# A nanobody against a Phyllobacterium DUF6894 protein

## The starting interface

The starting design is a nanobody modelled against a DUF6894 domain-containing protein from Phyllobacterium.

Target sequence: MPLFRFVFDEGEGLDAITPIAFPDHEAAIDAAHKAAKESLIDAVIEGYDPTTWVVRIYNEPGELLKTIFVSDLLRTKTE

Starting nanobody: QVQLQESGGGLVQPGGSLRLSCAASGTRSRSYYMGWYRQAPGKERELVASIYGGALISYAESVEGRFTISRDNVKNTLYLQMNSLKPEDTAMYYCRDEKYGSWGQGTQVTVSS

Predicted structure:
Amino acid sequence: MPLFRFVFDEGEGLDAITPIAFPDHEAAIDAAHKAAKESLIDAVIEGYDPTTWVVRIYNEPGELLKTIFVSDLLRTKTE
Amino acid sequence: QVQLQESGGGLVQPGGSLRLSCAASGTRSRSYYMGWYRQAPGKERELVASIYGGALISYAESVEGRFTISRDNVKNTLYLQMNSLKPEDTAMYYCRDEKYGSWGQGTQVTVSS
Repeated sequence: MPLFRFVFDEGEGLDAITPIAFPDHEAAIDAAHKAAKESLIDAVIEGYDPTTWVVRIYNEPGELLKTIFVSDLLRTKTE
Repeated sequence: QVQLQESGGGLVQPGGSLRLSCAASGTRSRSYYMGWYRQAPGKERELVASIYGGALISYAESVEGRFTISRDNVKNTLYLQMNSLKPEDTAMYYCRDEKYGSWGQGTQVTVSS
């Protein structure tokens, strides 16, 4: 399975984690969304402001595949 | 500023299971990037598993398929479920806040044949 890199920018520096294998880049992006949602929930509970936080997903050669803005996760639409 | 306290270690037979816990407290104790490390006598401390946000999980090759890392975000507690334990898993186990580099005191796991 291909390796992906995740870089988390939480306003106090960048957190780069050990590359992780996923079947494809869509699976990697979905996992990053889930991780970002959990970090958002915890930040709100603790009284932090996550609105400037971002997650960047790269492939193994270092090409940027996706930038997830944590603030966009706050825009859940009601149906 | 993060304070970490491990628990759940002990003596277990080969093939047995243990569940380690790491309670985190203090400012920024809800860091979403946490890990478990272990150190056997005479060896350097090695990464066992890491987790970011419940979904970005990595394991050392030697434990993949046997260990499961997880986190309870409400309790701010990191877990390591260790199954099919082997004598080679004997070590002091530490949790770490990967963002700030804070370590717990460690909990001993001993797997005796």

Residues are numbered sequentially along each chain, without an antibody scheme. All structures and binding outcomes here are computed, and none comes from an assay.

In the binder's CDR2 loop, Leu56 rests on a hydrophobic patch formed by target Phe6, Phe8, Ile17, Ile20, Phe22, Ala31 and Ala35. CDR1 reaches a target helix around Ser39 and a strand at Asp15 and Ile17, while Lys99 in CDR3 forms salt bridges with target Glu10 and Asp15.

Each variant edits the parent sequence, the best binder so far, and is compared with it.

## The CDR2 surface

Does lysine in place of Leu56, with threonine in place of Ser58, leave affinity intact?

Result: No, predicted affinity drops, and no reliable pose emerges. Ser58 only grazed target Thr18 and Ile20, whereas Leu56 covered the hydrophobic patch. Burying a charge there is a plausible cause, though the edits are not separated.

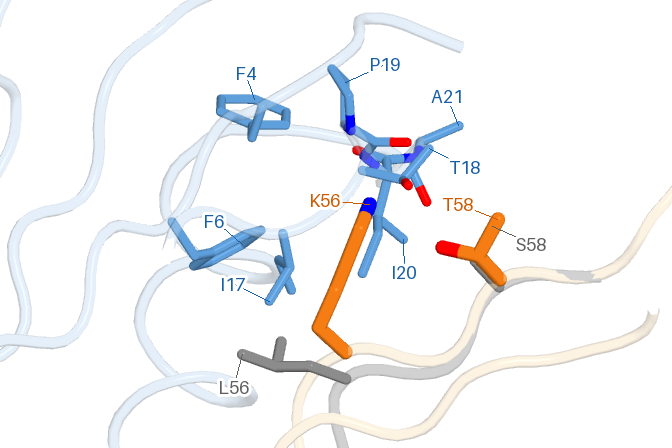
Lysine 56 and threonine 58, overlaid on the parent pose near target Phe6, Ile17, Thr18 and Ile20, with old side chains gray, new ones orange and the target blue. Here and below, any dashes link polar atoms that lie close in one sampled model; a bond that most other predictions lack is treated as absent in the text.

Is glutamine in place of Ser50, with tyrosine in place of Ser58, harmful or helpful?

Result: Helpful, by prediction, and this becomes the parent sequence. Both serines made little or no contact. Now Gln50 hydrogen-bonds to target Thr18 and Tyr58 packs against it. Longer side chains seem to bridge a gap, but neither earns the credit alone.

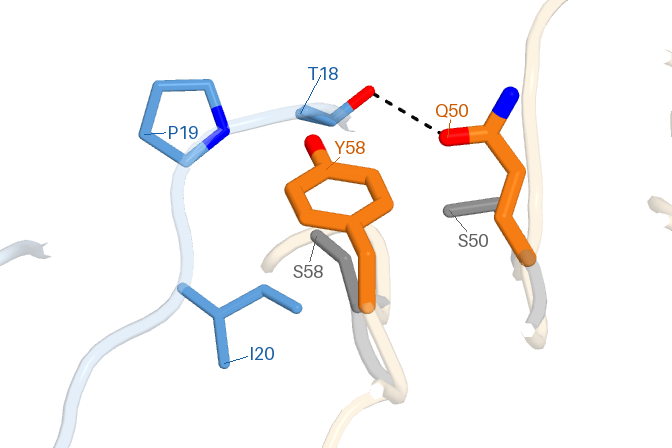
Glutamine 50 and tyrosine 58 with target Thr18, Pro19 and Ile20.

Does phenylalanine in place of Tyr52, with serine in place of Ala55, enhance binding?

Result: No, predicted binding is about the same, so the parent stays. Phe52 still covers target Phe8 and Ile17 but lacks the hydroxyl that bonded to Glu10. Ser55 trades packing on target Ala31 and Ala35 for a hydrogen bond to Glu38. Losses and gains may cancel.

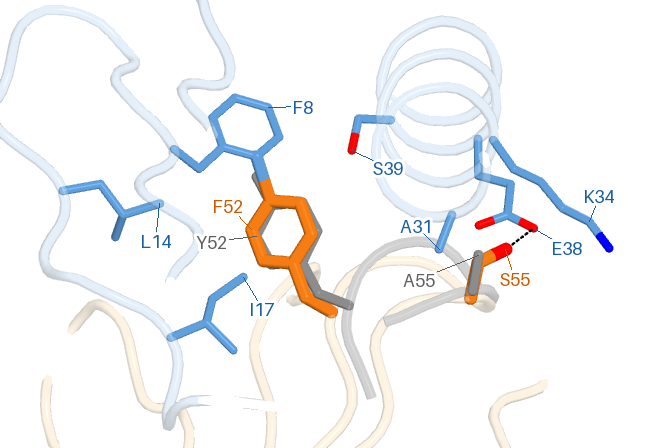
Phenylalanine 52 and serine 55 with target Phe8, Ile17, Lys34 and Glu38.

## CDR1 and the neighbouring CDR2 positions

Does leucine in place of Arg30 leave binding intact?

Result: No, it impairs predicted binding. Arg30 only brushed target Asp42, and leucine makes no lasting contact. Binder Arg28, Tyr32 and Ala55 also lose some packing. Losing a positive charge near an acidic surface may matter, though direct contacts explain little.

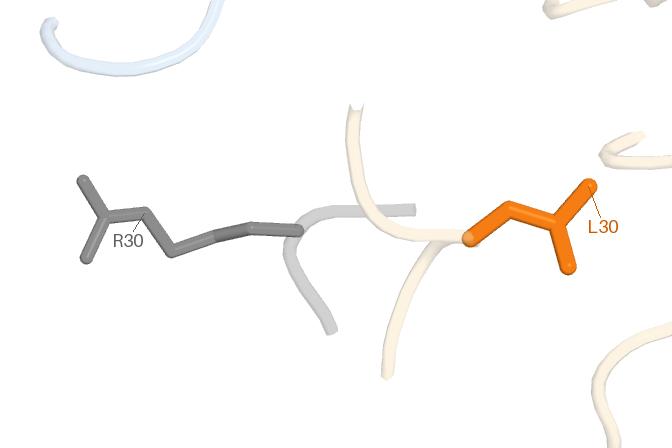
Leucine 30, with the old binder overlaid on the new pose and no target residue near enough to draw.

Does lysine in place of Gln50, with methionine in place of Leu56, hurt or help?

Result: It hurts modelled binding. Lys50 loses the hydrogen bond to target Thr18. Met56 stays on the hydrophobic patch, gaining target Ala32 but giving up Ile20 and Phe22. Either edit could be responsible.

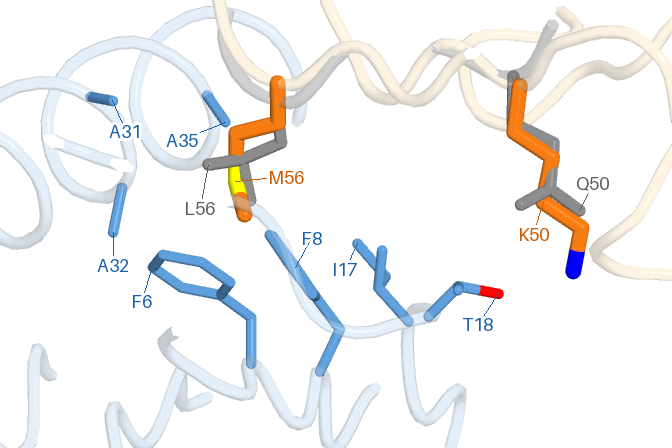
Lysine 50 and methionine 56 with target Phe6, Phe8, Ile17 and Thr18.

Alanine in place of Gly54 would impair recognition of the target. True?

Result: Not true; predicted recognition holds steady, and the parent is retained. Glycine scarcely met target Glu38, and the added methyl finds no stable partner. Binder Tyr32 rearranges its contacts without evident net effect.

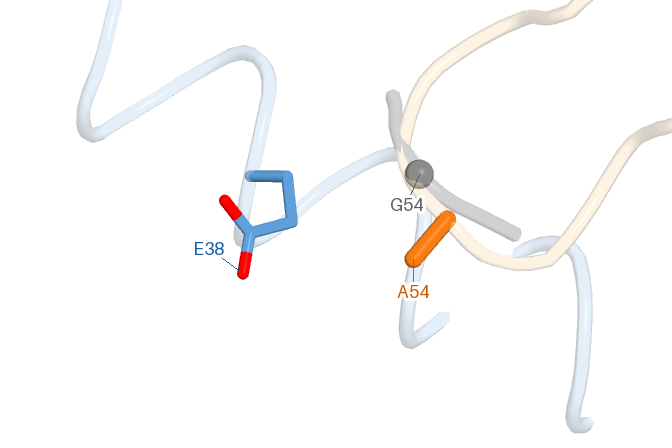
Alanine 54 with target Glu38.

Does phenylalanine in place of Arg28 leave affinity intact?

Result: Yes, computed affinity is roughly unchanged, and the edit is not carried forward. Arg28 packed against target Tyr48, while the new ring merely skims Glu46. That packing appears dispensable.

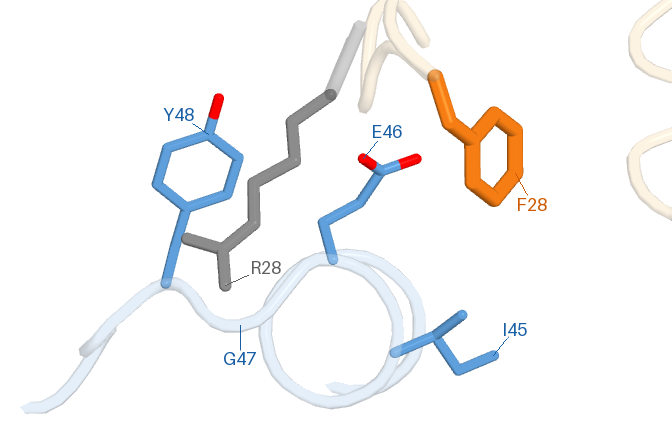
Phenylalanine 28 with target Glu46 and Tyr48.

## Around the hydrophobic patch

Are leucine in place of Gly53, glutamine in place of Leu56 and methionine in place of Tyr58 together harmful or helpful?

Result: Harmful in the prediction, with the binder in a different pose. Leu53 packs on target Lys34, which glycine only grazed. Gln56 abandons the patch for a hydrogen bond to the backbone of target Ala21, and Met58 loses Thr18. The new contacts apparently cannot repay the lost packing.

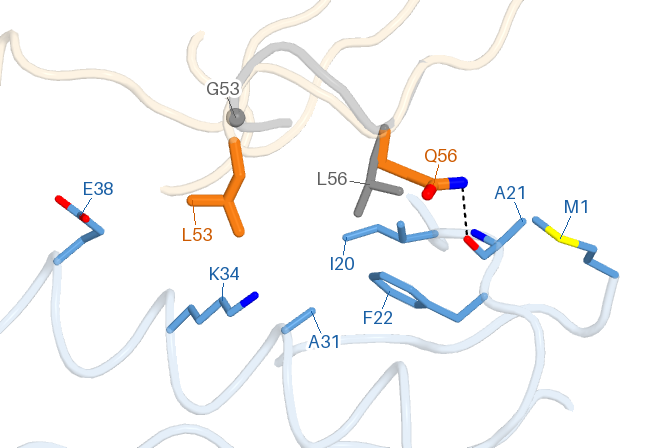
Leucine 53 and glutamine 56 near target Ala21 and Lys34, with the old binder overlaid on the new pose.

Does glutamate in place of Leu56 enhance binding?

Result: No, it reduces predicted binding. Glu56 holds none of leucine's contacts, and the pose shifts, bringing binder Tyr33 and Tyr52 onto parts of the patch. A carboxylate probably costs too much to strip of water for so nonpolar a site.

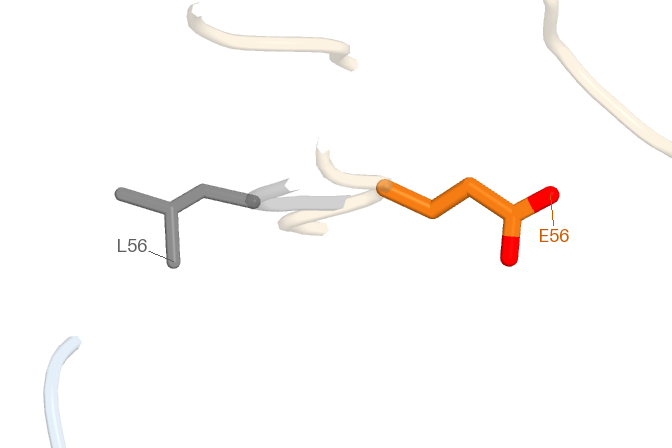
Glutamate 56, with the old binder overlaid on the new pose and no target residue within drawing range.

Does tyrosine in place of Leu56 leave binding intact?

Result: No, modelled binding weakens. In a different pose, Tyr56 lies against target Phe22, Pro23, Ala27 and Ala31, away from Phe6 and Phe8. The ring may be too bulky for leucine's space, suggesting that shape matters alongside hydrophobicity.

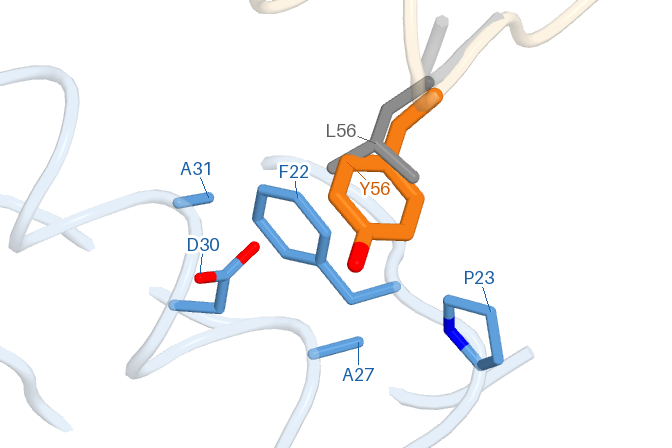
Tyrosine 56 near target Phe22, Pro23, Ala27 and Ala31, with the old binder overlaid on the new pose.

## The target helix and adjoining strands

Does arginine in place of Gly54 hurt or help?

Result: It helps predicted binding and gives the new parent sequence. Where glycine hardly reached target Glu38, arginine forms a salt bridge with Asp42. Binder Arg30 also gains hydrogen bonds to target Ser39 and packing on Ala43. Since alanine was neutral here, reach and positive charge probably matter.

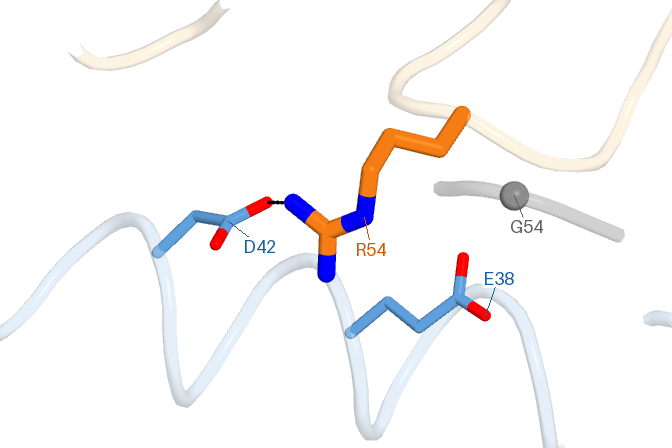
Arginine 54 with target Glu38 and Asp42.

Lysine in place of Leu56, as the only edit to this parent, would impair recognition. True?

Result: True; predicted recognition is greatly impaired. Leucine packed against target Phe8, Ile20 and Ala35, but with lysine no dependable pose is found. As with glutamate, charge seems ill-suited to this patch.

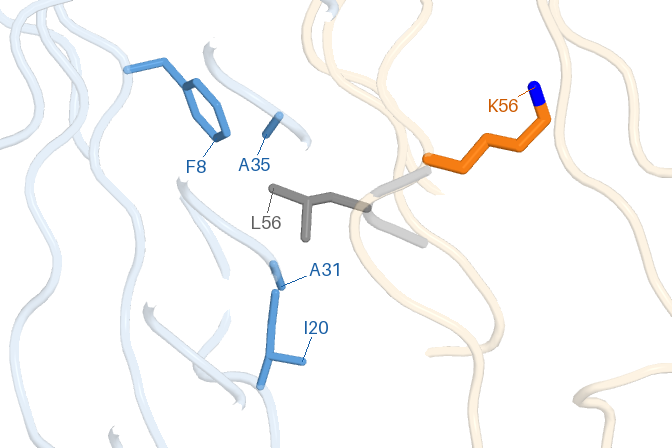
Lysine 56 with target Phe8, Ile20, Ala31 and Ala35.

Do tryptophan in place of Arg30, tryptophan in place of Tyr52 and lysine in place of Arg54 leave affinity intact?

Result: No, computed affinity falls. Trp30 loses all of arginine's contacts, including salt bridges to target Glu10 and Glu46. Trp52 keeps its packing but exchanges hydrogen bonds to target Glu10 and Ser39 for one to Asp15. Lys54 misses target Asp42. The lost salt bridges are a likely cause, though no edit is isolated.

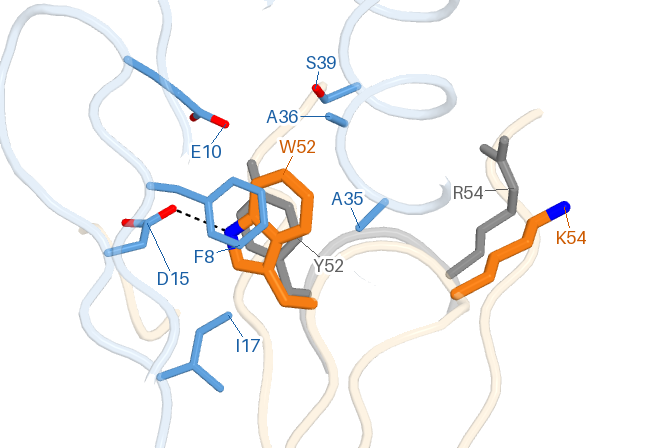
Tryptophan 52 and lysine 54 with target Phe8, Glu10, Asp15 and Ser39.

Are proline in place of Ser29, isoleucine in place of Leu56 and threonine in place of Ile57 together harmful or helpful?

Result: Very harmful, by prediction, with no trustworthy pose. Ser29 had a backbone hydrogen bond to target Tyr48, Leu56 sat on the patch, and Ile57 grazed target Ile20. Proline restricts the backbone and isoleucine branches earlier than leucine, so either might spoil the fit, but the cause is unresolved.

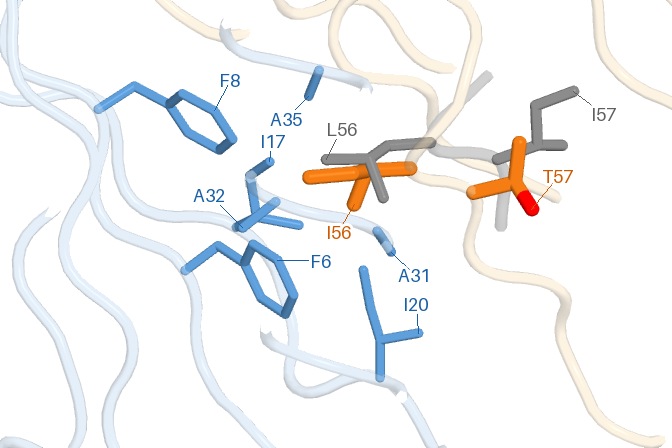
Isoleucine 56 and threonine 57 with target Phe6, Phe8, Ile20 and Ala35.

Does serine in place of Gly53 enhance binding?

Result: No, predicted binding is essentially unaltered, and the parent stands. Serine adds packing on target Ala35 where glycine had no steady partner, but binder Arg30 loses contacts, including its salt bridge to target Glu46. These changes may offset each other.

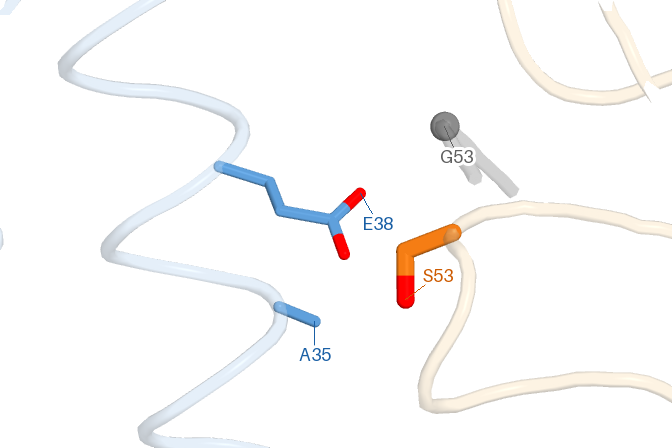
Serine 53 with target Ala35 and Glu38.

Do leucine in place of Tyr32, valine in place of Tyr33 and serine in place of Gly53 leave binding intact?

Result: Yes, and predicted binding improves greatly, so all three are kept. Tyr32 lay along the target helix at Ser39 and Asp42, whereas Leu32 packs on Glu10 and Asp15. Val33 loses tyrosine's hydrogen bonds to target Thr18 but keeps Asp15 and Ile17, adds Phe8, and bonds to Asp15 through its backbone. Ser53 packs on target Ala35 and hydrogen-bonds to Glu38. Serine alone was neutral, so the gain probably needs one or both smaller CDR1 side chains, which may seat the loop closer to the strands.

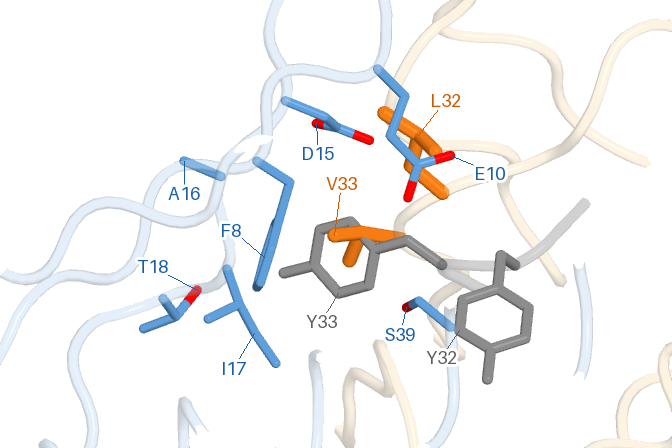
Leucine 32 and valine 33 with target Phe8, Glu10, Asp15 and Ile17.

## What this target wants

That last variant is the best overall, with a confidently modelled interface and far better predicted binding than the start. It carries Leu32, Val33, Gln50, Ser53, Arg54 and Tyr58.

Final nanobody: QVQLQESGGGLVQPGGSLRLSCAASGTRSRSLVMGWYRQAPGKERELVAQIYSRALIYYAESVEGRFTISRDNVKNTLYLQMNSLKPEDTAMYYCRDEKYGSWGQGTQVTVSS

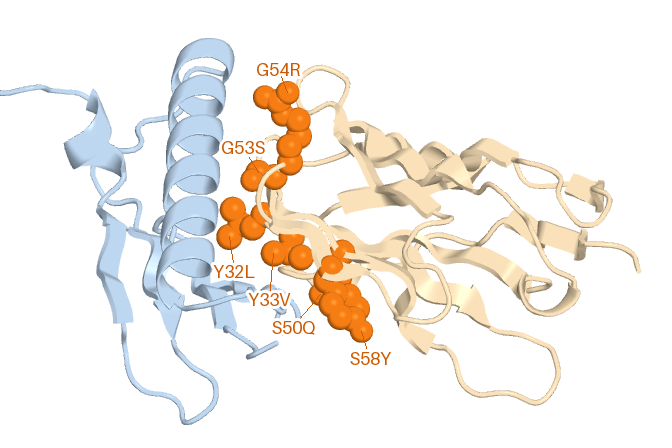
The final complex, with the target pale blue, the binder pale orange and side chains that differ from the start as orange spheres.

The predictions favor leucine at binder position 56, on the patch around target Phe6, Phe8, Ile20 and Phe22, with an aromatic ring at 52 beside it on Phe8. They favor arginines facing the target's acids: in the final model, binder Arg30 pairs with Glu10 and Glu46, and Arg54 with Glu38.

Two groups of edits are supported only as sets. Polar Gln50 and aromatic Tyr58 engage target Ile17 and Thr18. Compact, hydrophobic Leu32 and Val33 meet the target around Asp15, accompanied by the small hydroxyl of Ser53 at Glu38.

The predictions argue against hydrophobic replacements for Arg30 and, most consistently, against disturbing Leu56. Charge or an aromatic ring there weakens modelled binding on its own, and every combination that replaces this leucine also fares worse.